# Redesigning a nanobody against a Serrasalmidae CARD domain-containing protein

The target, a CARD domain-containing protein from Serrasalmidae: MVSYLISCCLQSKVFAPKNFVDSIRDQLIQRVSLVMPLADVLKSKEMLQKEAYAIIKAEKTPQDKMRALYDALDTEGRAAKAAFYEALKDQNPHLVKELVNGKIMRNWGQDSACYRKQMLK

The starting nanobody, numbered sequentially along its chain: QVQLQESGGGLEQPGGSLRLSCATSGVISDLALIGWYRQAPGKQRELVATFSYDGRTKYADFVEGRFTISRDNAKNTVYLQMNGLRPEDTAVYYCHAMRVDLDTLEPLQYWGQGTQVTVSS

Backbone model:
């Protein structure tokens, strides 16, 4: 019984940190002003190559720093993106909450329909 | 771990009014959405009205302008003003909330115990 209802609502449960991080790239480029503290965390966790860190540091605007950071994340892959999400959540908590809620609201209609079936059981 | 407690249900005449309240244990602004569902005997639970994190409201078509959802953030309470009540509005009314666990990126749903609204025929 319960597993059927949970299965019906799987669309909202495919949020992985990598998928979320990829989905918010353009918003982070425009809205994050302090990019180097994020890069510093990634470097300290060995999730950023020395050369990539230098490129990010050399960029002159927060927007270009974030673009360079994403280029590096795309190269490093899933673990680096998960570490980036944790750093982002720690350093920009209000922005993360807003962006997460926006993504959930996009999928709410499907969850609401599936959810109604769940409550009938 | 959001707790929801409904109140304000009761017995009314056709054309009458009731005001439902939903007190929350959490901060309303932390929720992705909060609102009201109803379930009549033998029927599926259905959306009545919601408030989104960004302040937008949504109403089911059957509301036909008769109900108004509102909130008081200082009291962490959501209201449903129900006017022009009809016998077909007879149902258990449930408060519903959704938030996202920022650590797992999973939506979490919460329900109150429900409050009975009965409109005599």
């Amino acid at each position: 019984m319960v597993s059927y209802l949970i299965s019906c609502c799987l669309q909202s449960k495919v949020f992985a940190p990598k998928n979320f991080v990829d989905s918010i790239r353009d918003q982070l480029i425009q809205r994050v002003s302090l990019v180097m503290p994020l890069a510093d965390v990634l470097k300290s966790k060995e999730m950023l190559q020395k050369e990539a860190y230098a490129i990010i540091k050399a960029e002159k605007t927060p927007q270009d720093k974030m673009r360079a950071l994403y280029d590096a994340l795309d190269t490093e892959g899933r673990a680096a993106k998960a570490a980036f999400y944790e750093a982002l959540k720690d350093q920009n908590p209000h922005l993360v909450k807003e962006l997460v809620n926006g993504k959930i609201m996009r999928n709410w209609g499907q969850d609401s329909a599936c959810y109604r079936k769940q409550m009938l059981k | 771990q959001v707790q929801l407690q409904e109140s304000g249900g009761g017995l009314e005449q056709p054309g009458g009014s009731l005001r439902l309240s939903c007190a929350t244990s959490g901060v309303i602004s932390d929720l992705a959405l909060i609102g009201w569902y109803r379930q009549a005997p033998g029927k599926q639970r259905e959306l009545v009205a919601t408030f989104s994190y960004d302040g937008r409201t949504k109403y089911a078509d059957f509301v036909e302008g008769r109900f108004t959802i509102s909130r008081d953030n200082a009291k962490n309470t959501v209201y449903l003003q129900m006017n022009g009540l009809r016998p077909e509005d007879t149902a258990v009314y449930y408060c519903h909330a959704m938030r996202v666990d920022l650590d797992t990126l999973e939506p979490l749903q919460y329900w109150g115990q429900g409050t009975q609204v009965t409109v005599s025929s």

All structures and binding changes here come from computer predictions, with nothing measured at the bench.

1. The first variant changes the nanobody's alanine 32 to serine in CDR1 and tyrosine 53 to phenylalanine in CDR2. Predicted binding holds about level, so the starting design remains the incumbent. Ser32 hydrogen-bonds to target Asn101, which alanine only grazed. Phe53 keeps the tyrosine's contacts with target Asn101, Gly102 and Met105 and adds Glu98, suggesting that the hydroxyl is dispensable.

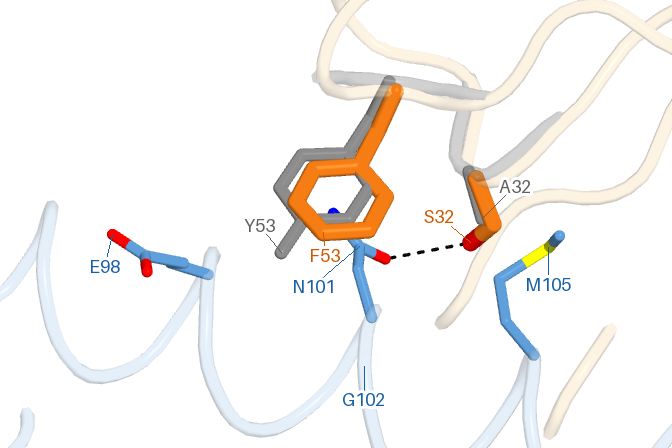
Alanine 32 to serine and tyrosine 53 to phenylalanine, with old side chains in gray, new ones in orange, and target Glu98, Asn101, Gly102 and Met105 in blue. In every panel, a dashed line is a polar contact in that particular model; some don't hold up in repeat predictions, and the text doesn't count them.

2. Alanine 32 to isoleucine, serine 52 to tyrosine (CDR2) and aspartate 103 to valine (CDR3) together give a predicted loss. Ile32 presses against target Asn101, Ile104 and Met105, while Tyr52 meets Met105 as serine did. Valine cannot keep the aspartate's salt bridge to target Lys89, which may be the cost, although the pose also shifts.

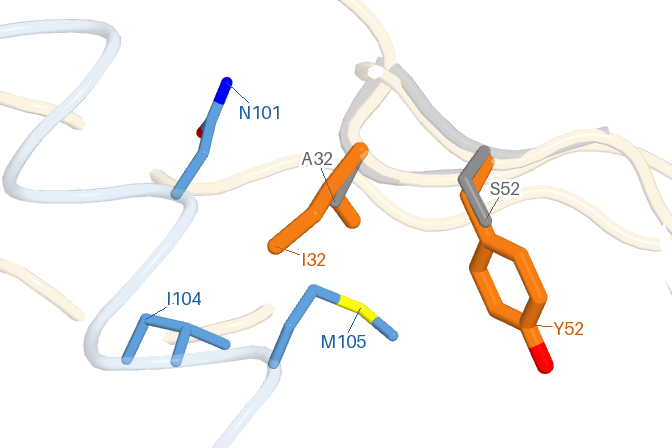
Alanine 32 to isoleucine and serine 52 to tyrosine, beside target Asn101, Ile104 and Met105.

3. In CDR3, changing leucine 102 to threonine and leucine 105 to valine is expected to hurt. Leu102 lay against target Lys97 and Val100, with a backbone hydrogen bond to Tyr85; threonine loses all of that. Leu105 covered a largely hydrophobic target patch of Phe15, Pro17, Phe20, Tyr85 and Val100, of which valine retains only Phe20 and Tyr85. The shorter side chains probably leave this surface underfilled.

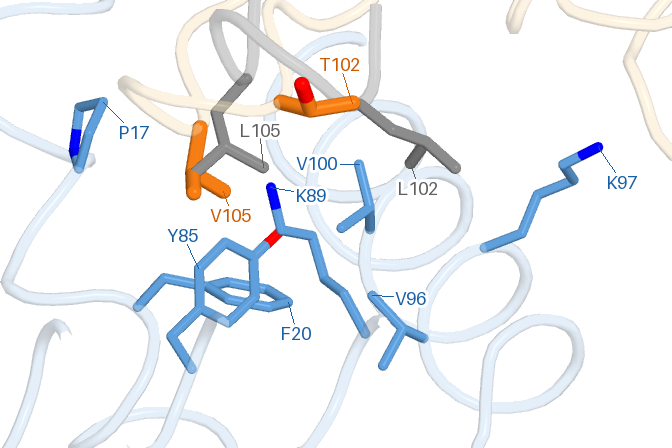
Leucine 102 to threonine and leucine 105 to valine, with target Phe20, Tyr85, Lys97 and Val100.

4. Isoleucine 28 to leucine (CDR1), serine 52 to alanine and proline 107 to valine (CDR3) score level with the incumbent, which stays. Position 28 has no lasting contact either way, and Ala52 still touches target Met105. Position 107 trades target Ile104 for Phe15, one hydrophobic partner for another.

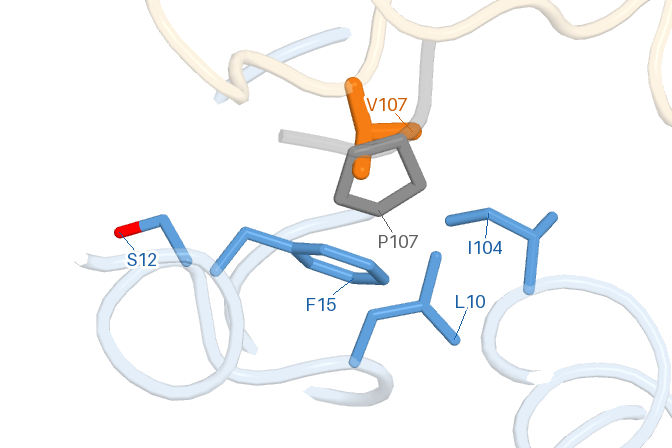
Proline 107 to valine, near target Leu10, Phe15 and Ile104.

5. With methionine 98 to threonine and leucine 105 to arginine, both in CDR3, the variant scores below the incumbent. Arg105 keeps the leucine's partners and adds a hydrogen bond to the backbone of target Phe15, while Thr98 gives up target Ile104. Either the lost packing or a charge on the hydrophobic patch could explain the result.

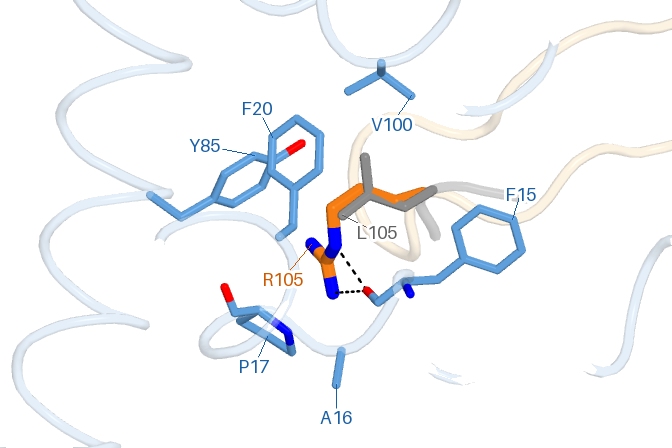
Leucine 105 to arginine, among target Phe15, Pro17, Phe20 and Tyr85.

6. Next come leucine 31 to glutamate and leucine 33 to phenylalanine in CDR1, with leucine 105 to tyrosine. The predicted loss is large. The nanobody docks differently: Glu31 pairs with target Lys89, Phe33 adds target Ile104, and Tyr105 leaves most of the leucine's patch for target Ala16, Pro17, Lys18, Ser23 and Lys103. The original arrangement apparently cannot accommodate this combination.

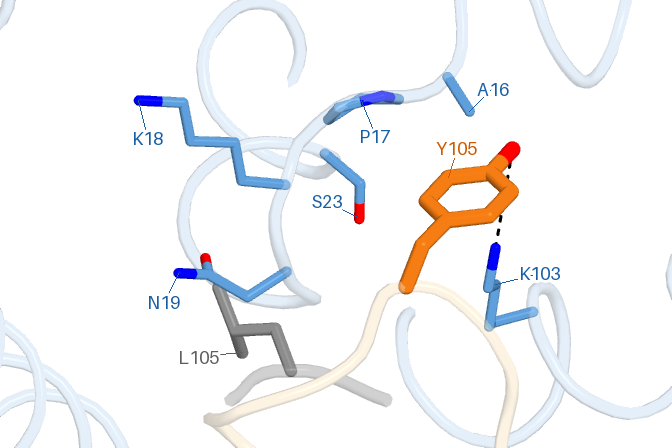
Leucine 105 to tyrosine, with target Pro17, Lys18, Ser23 and Lys103.

7. Serine 52 to tyrosine, glutamate 106 to glutamine (CDR3) and proline 107 to isoleucine bring a predicted gain, making this variant the incumbent. Tyr52 stays on target Met105, and Gln106 only brushes the target. Ile107 moves from target Ile104 to Ser12 and Lys13, bonding backbone to backbone with Lys13. In the shifted pose, the nanobody's Leu105 bonds similarly to target Phe15, though it leaves Phe20 and Val100. Removing proline frees a backbone NH and loosens the loop, which may help, but the replacements share the credit.

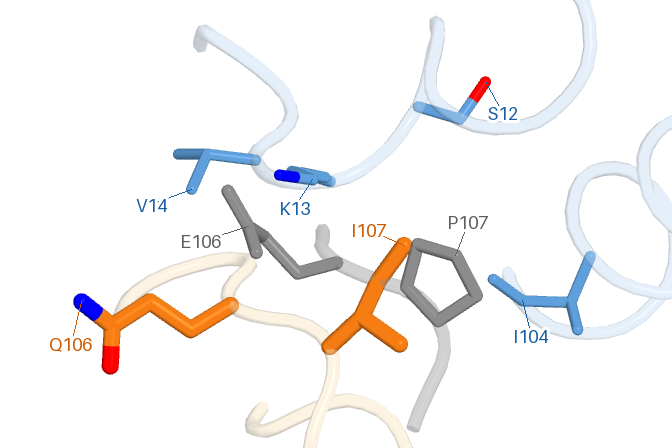
Glutamate 106 to glutamine and proline 107 to isoleucine, beside target Ser12, Lys13 and Val14.

8. Changing leucine 102 to isoleucine and returning isoleucine 107 to proline is expected to hurt. Ile102 keeps the backbone bond to target Tyr85 but exchanges Lys97 and Val100 for Lys89. Pro107 hardly reaches the target, and the backbone bonds to target Lys13 and Phe15 disappear. Poorer packing at either position could be responsible.

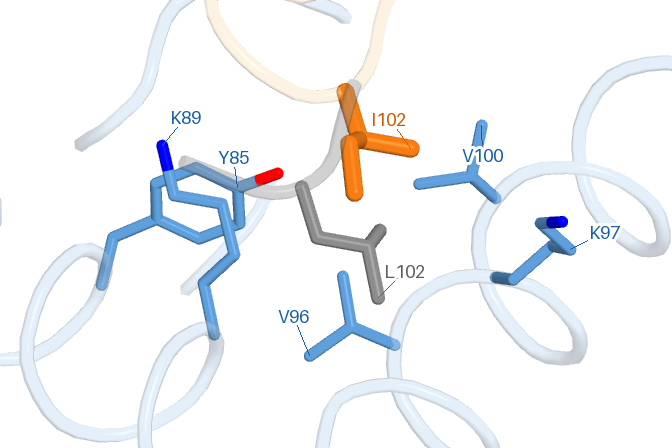
Leucine 102 to isoleucine, with target Tyr85, Lys89, Lys97 and Val100.

9. Aspartate 30 to tyrosine in CDR1, paired with leucine 105 to valine, scores far below the incumbent. Neutral tyrosine forfeits the salt bridge to target Lys97. Val105 loses target Pro17, and its backbone bond moves from Phe15 to Gln11. Two likely anchors are disturbed at once.

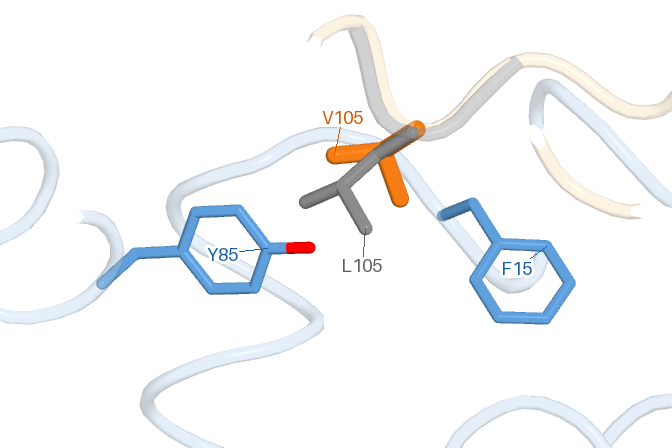
Leucine 105 to valine, next to target Phe15 and Tyr85.

10. A large predicted loss follows arginine 56 to serine in CDR2 and leucine 105 to isoleucine. Serine barely reaches target Met105, where arginine's long side chain rested. Ile105 keeps the leucine's packing partners, but its backbone bond switches to target Gln11, and the nanobody's Ile107 loses its bond to target Lys13. These modest changes do not fully explain the size of the drop.

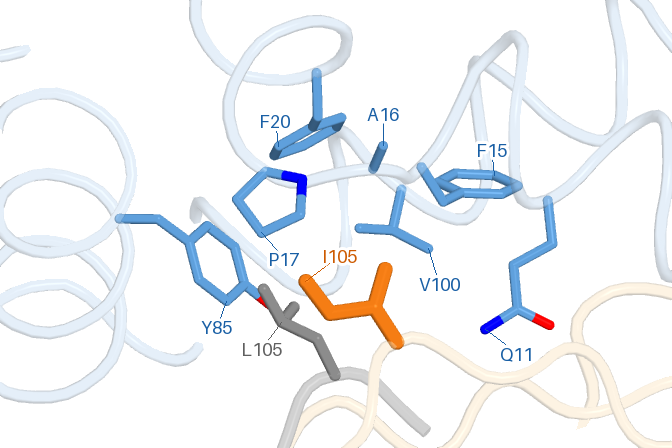
Leucine 105 to isoleucine, among target Gln11, Phe15, Pro17 and Tyr85.

11. Leucine 102 to methionine with leucine 105 to glutamate is expected to hurt badly. Met102 loses target Lys97 and the backbone bond to Tyr85. Glu105 abandons target Phe15 and Pro17 for a salt bridge with Lys89, close to the like-charged Glu86, while the nanobody's Asp103 loses its own bridge to that lysine. The new acid seems to displace an existing ion pair while sacrificing hydrophobic contact.

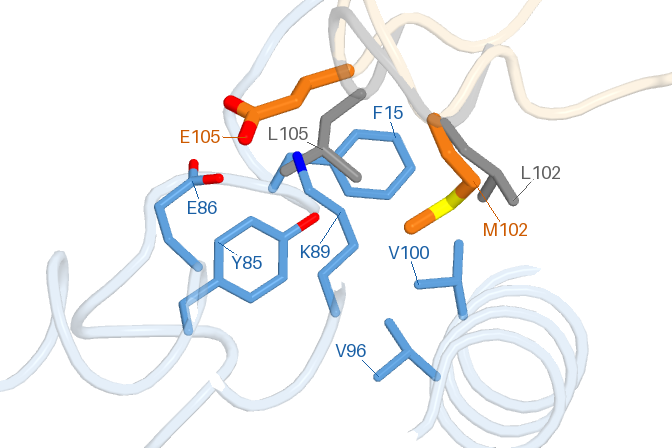
Leucine 102 to methionine and leucine 105 to glutamate, with target Tyr85, Glu86 and Lys89.

12. This variant takes leucine 33 to threonine, tyrosine 52 to serine and tyrosine 53 to leucine. It scores far below the incumbent. Position 33 is peripheral before and after, but Ser52 loses target Met105, and Leu53 keeps only target Asn101. The nanobody's Arg56 also leaves Met105, suggesting that the smaller side chains loosen CDR2's hold on this helix.

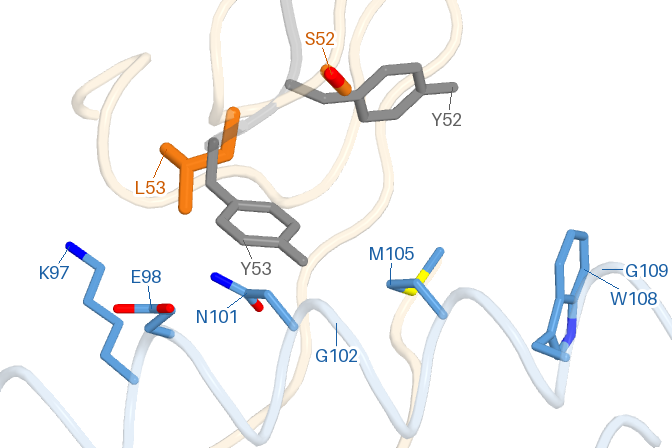
Tyrosine 52 to serine and tyrosine 53 to leucine, facing target Asn101, Gly102 and Met105.

13. Tyrosine 53 to phenylalanine and isoleucine 107 to leucine leave predicted binding essentially unchanged, and the incumbent stands. Phe53 again keeps the tyrosine's partners and adds target Glu98. Leu107 exchanges target Ser12 and Lys13 for Ile104, so the backbone bond to Lys13 appears replaceable.

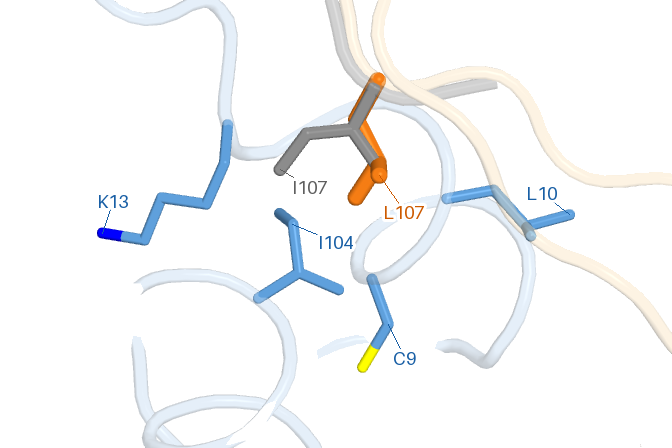
Isoleucine 107 to leucine, near target Leu10, Lys13 and Ile104.

14. Tyrosine 53 to histidine, with threonine 104 to tyrosine and glutamine 109 to valine in CDR3, gives a large predicted loss. His53 hydrogen-bonds to the backbone of target Gly102 but lets go of Met105, perhaps because its ring is smaller and more polar. Tyr104 finds no stable partner, and Val109 moves from the edge of target Trp108 to Tyr4. CDR3 also loses its backbone bonds to target Lys13 and Phe15.

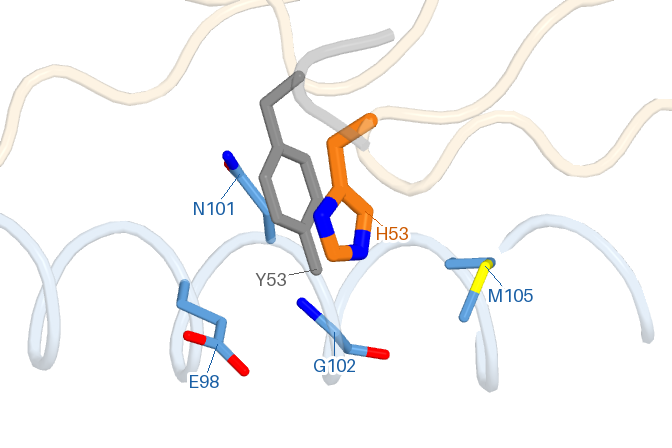
Tyrosine 53 to histidine, with target Asn101, Gly102 and Met105.

15. Alanine 32 to tyrosine and isoleucine 107 to tryptophan are expected to hurt. Tyr32 adds target Met105 to the alanine's contacts, while Trp107 settles against target Val14 and Ile104, its backbone bond moving to Ser12. Meanwhile the nanobody's Met98 loses target Trp108, and its Val100 loses target Phe15. The bulky rings may be pushing their neighbors out of place.

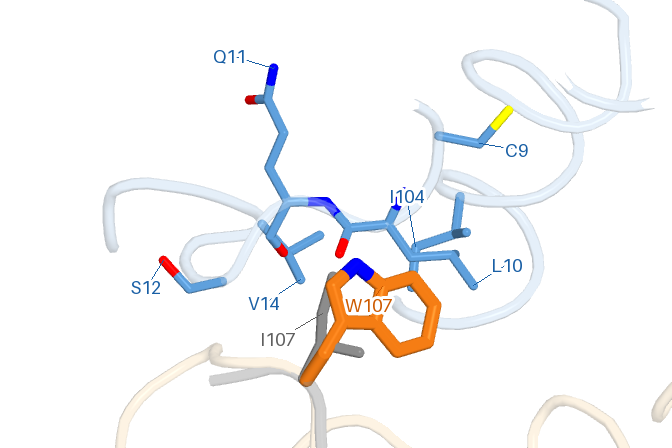
Isoleucine 107 to tryptophan, beside target Ser12, Val14 and Ile104.

16. Leucine 31 to isoleucine plus tyrosine 53 to phenylalanine scores above the incumbent and replaces it. The local contacts do not explain why: position 31 still skims target Asn101, and the ring at 53 keeps the same partners. The pose shifts, bringing the nanobody's Leu33 onto target Ile104 and its Ser29 and Leu105 into backbone bonds with target Lys97 and Gln11, respectively. The backbone bonds to target Lys13 and Phe15 are lost.

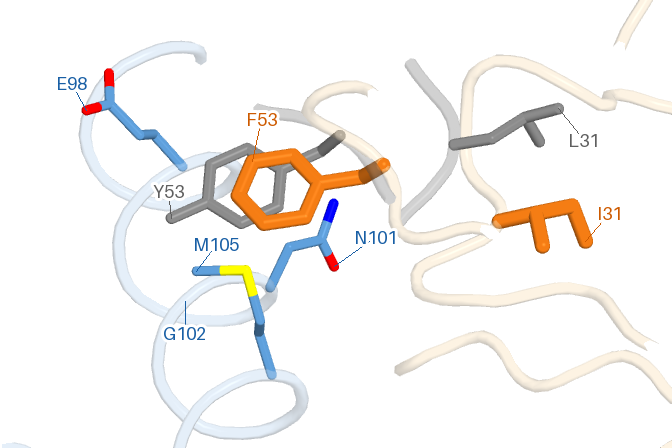
Leucine 31 to isoleucine and tyrosine 53 to phenylalanine, with target Glu98, Asn101, Gly102 and Met105.

17. Methionine 98 to valine and aspartate 103 to asparagine yield a predicted gain, and both are kept. Val98 holds target Ile104 and Trp108 with a smaller, less flexible hydrophobic side chain. Asn103 hydrogen-bonds to target Lys89 in place of the salt bridge, so a charge seems unnecessary here. The nanobody's Leu105 also regains target Pro17, though neither replacement can be credited alone.

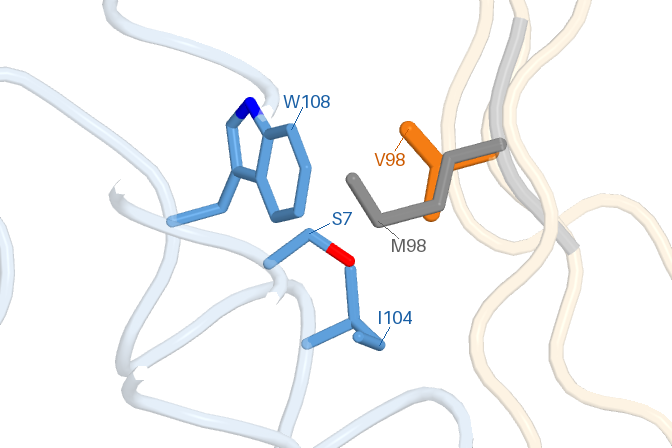
Methionine 98 to valine, with target Ser7, Ile104 and Trp108.

Variant 17 is the best design overall and scores far above the start, with a confidently predicted interface. It carries Ile31, Tyr52, Phe53, Val98, Asn103, Gln106 and Ile107.

Its sequence: QVQLQESGGGLEQPGGSLRLSCATSGVISDIALIGWYRQAPGKQRELVATFYFDGRTKYADFVEGRFTISRDNAKNTVYLQMNGLRPEDTAVYYCHAVRVDLNTLQILQYWGQGTQVTVSS

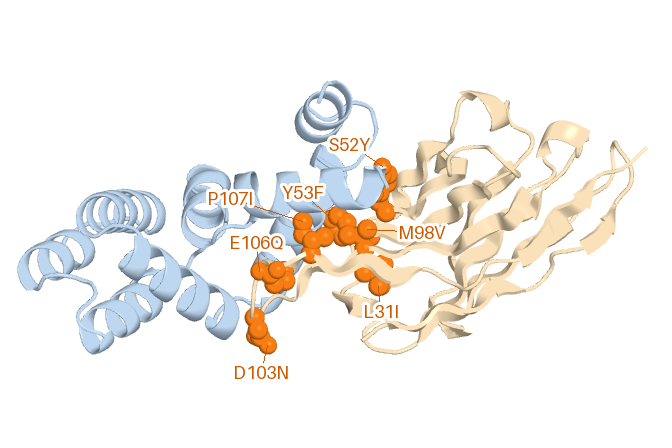
The final complex, with the target in pale blue, the nanobody in pale orange and the changed side chains as orange spheres.

What does this target want? The predictions favor a hydrophobic CDR3, though replacements were always tested in groups, so each preference is an inference. Keep the nanobody's Leu105 on target Phe15, Pro17, Phe20 and Tyr85, and its Leu102 on target Lys97 and Val100: every variant altering either leucine scores lower. Nanobody Val98 and Val100 cover target Ile104, and isoleucine or leucine suits position 107, where Ile107 finally rests among target Ser7, Leu10, Gln11, Phe15 and Ile104.

Along the target helix bearing Asn101, Gly102 and Met105, the predictions favor phenylalanine or tyrosine at nanobody position 53, flanked by Tyr52 and Arg56, with a small residue at 32 and leucine at 33. They also favor polar partners for the target's lysines: Asp30 for Lys97, and asparagine or aspartate at 103 for Lys89.

The predictions argue against charge at nanobody position 105, bulk at 32, tryptophan or a return to proline at 107, and trading hydrophobic packing for a new hydrogen bond or salt bridge.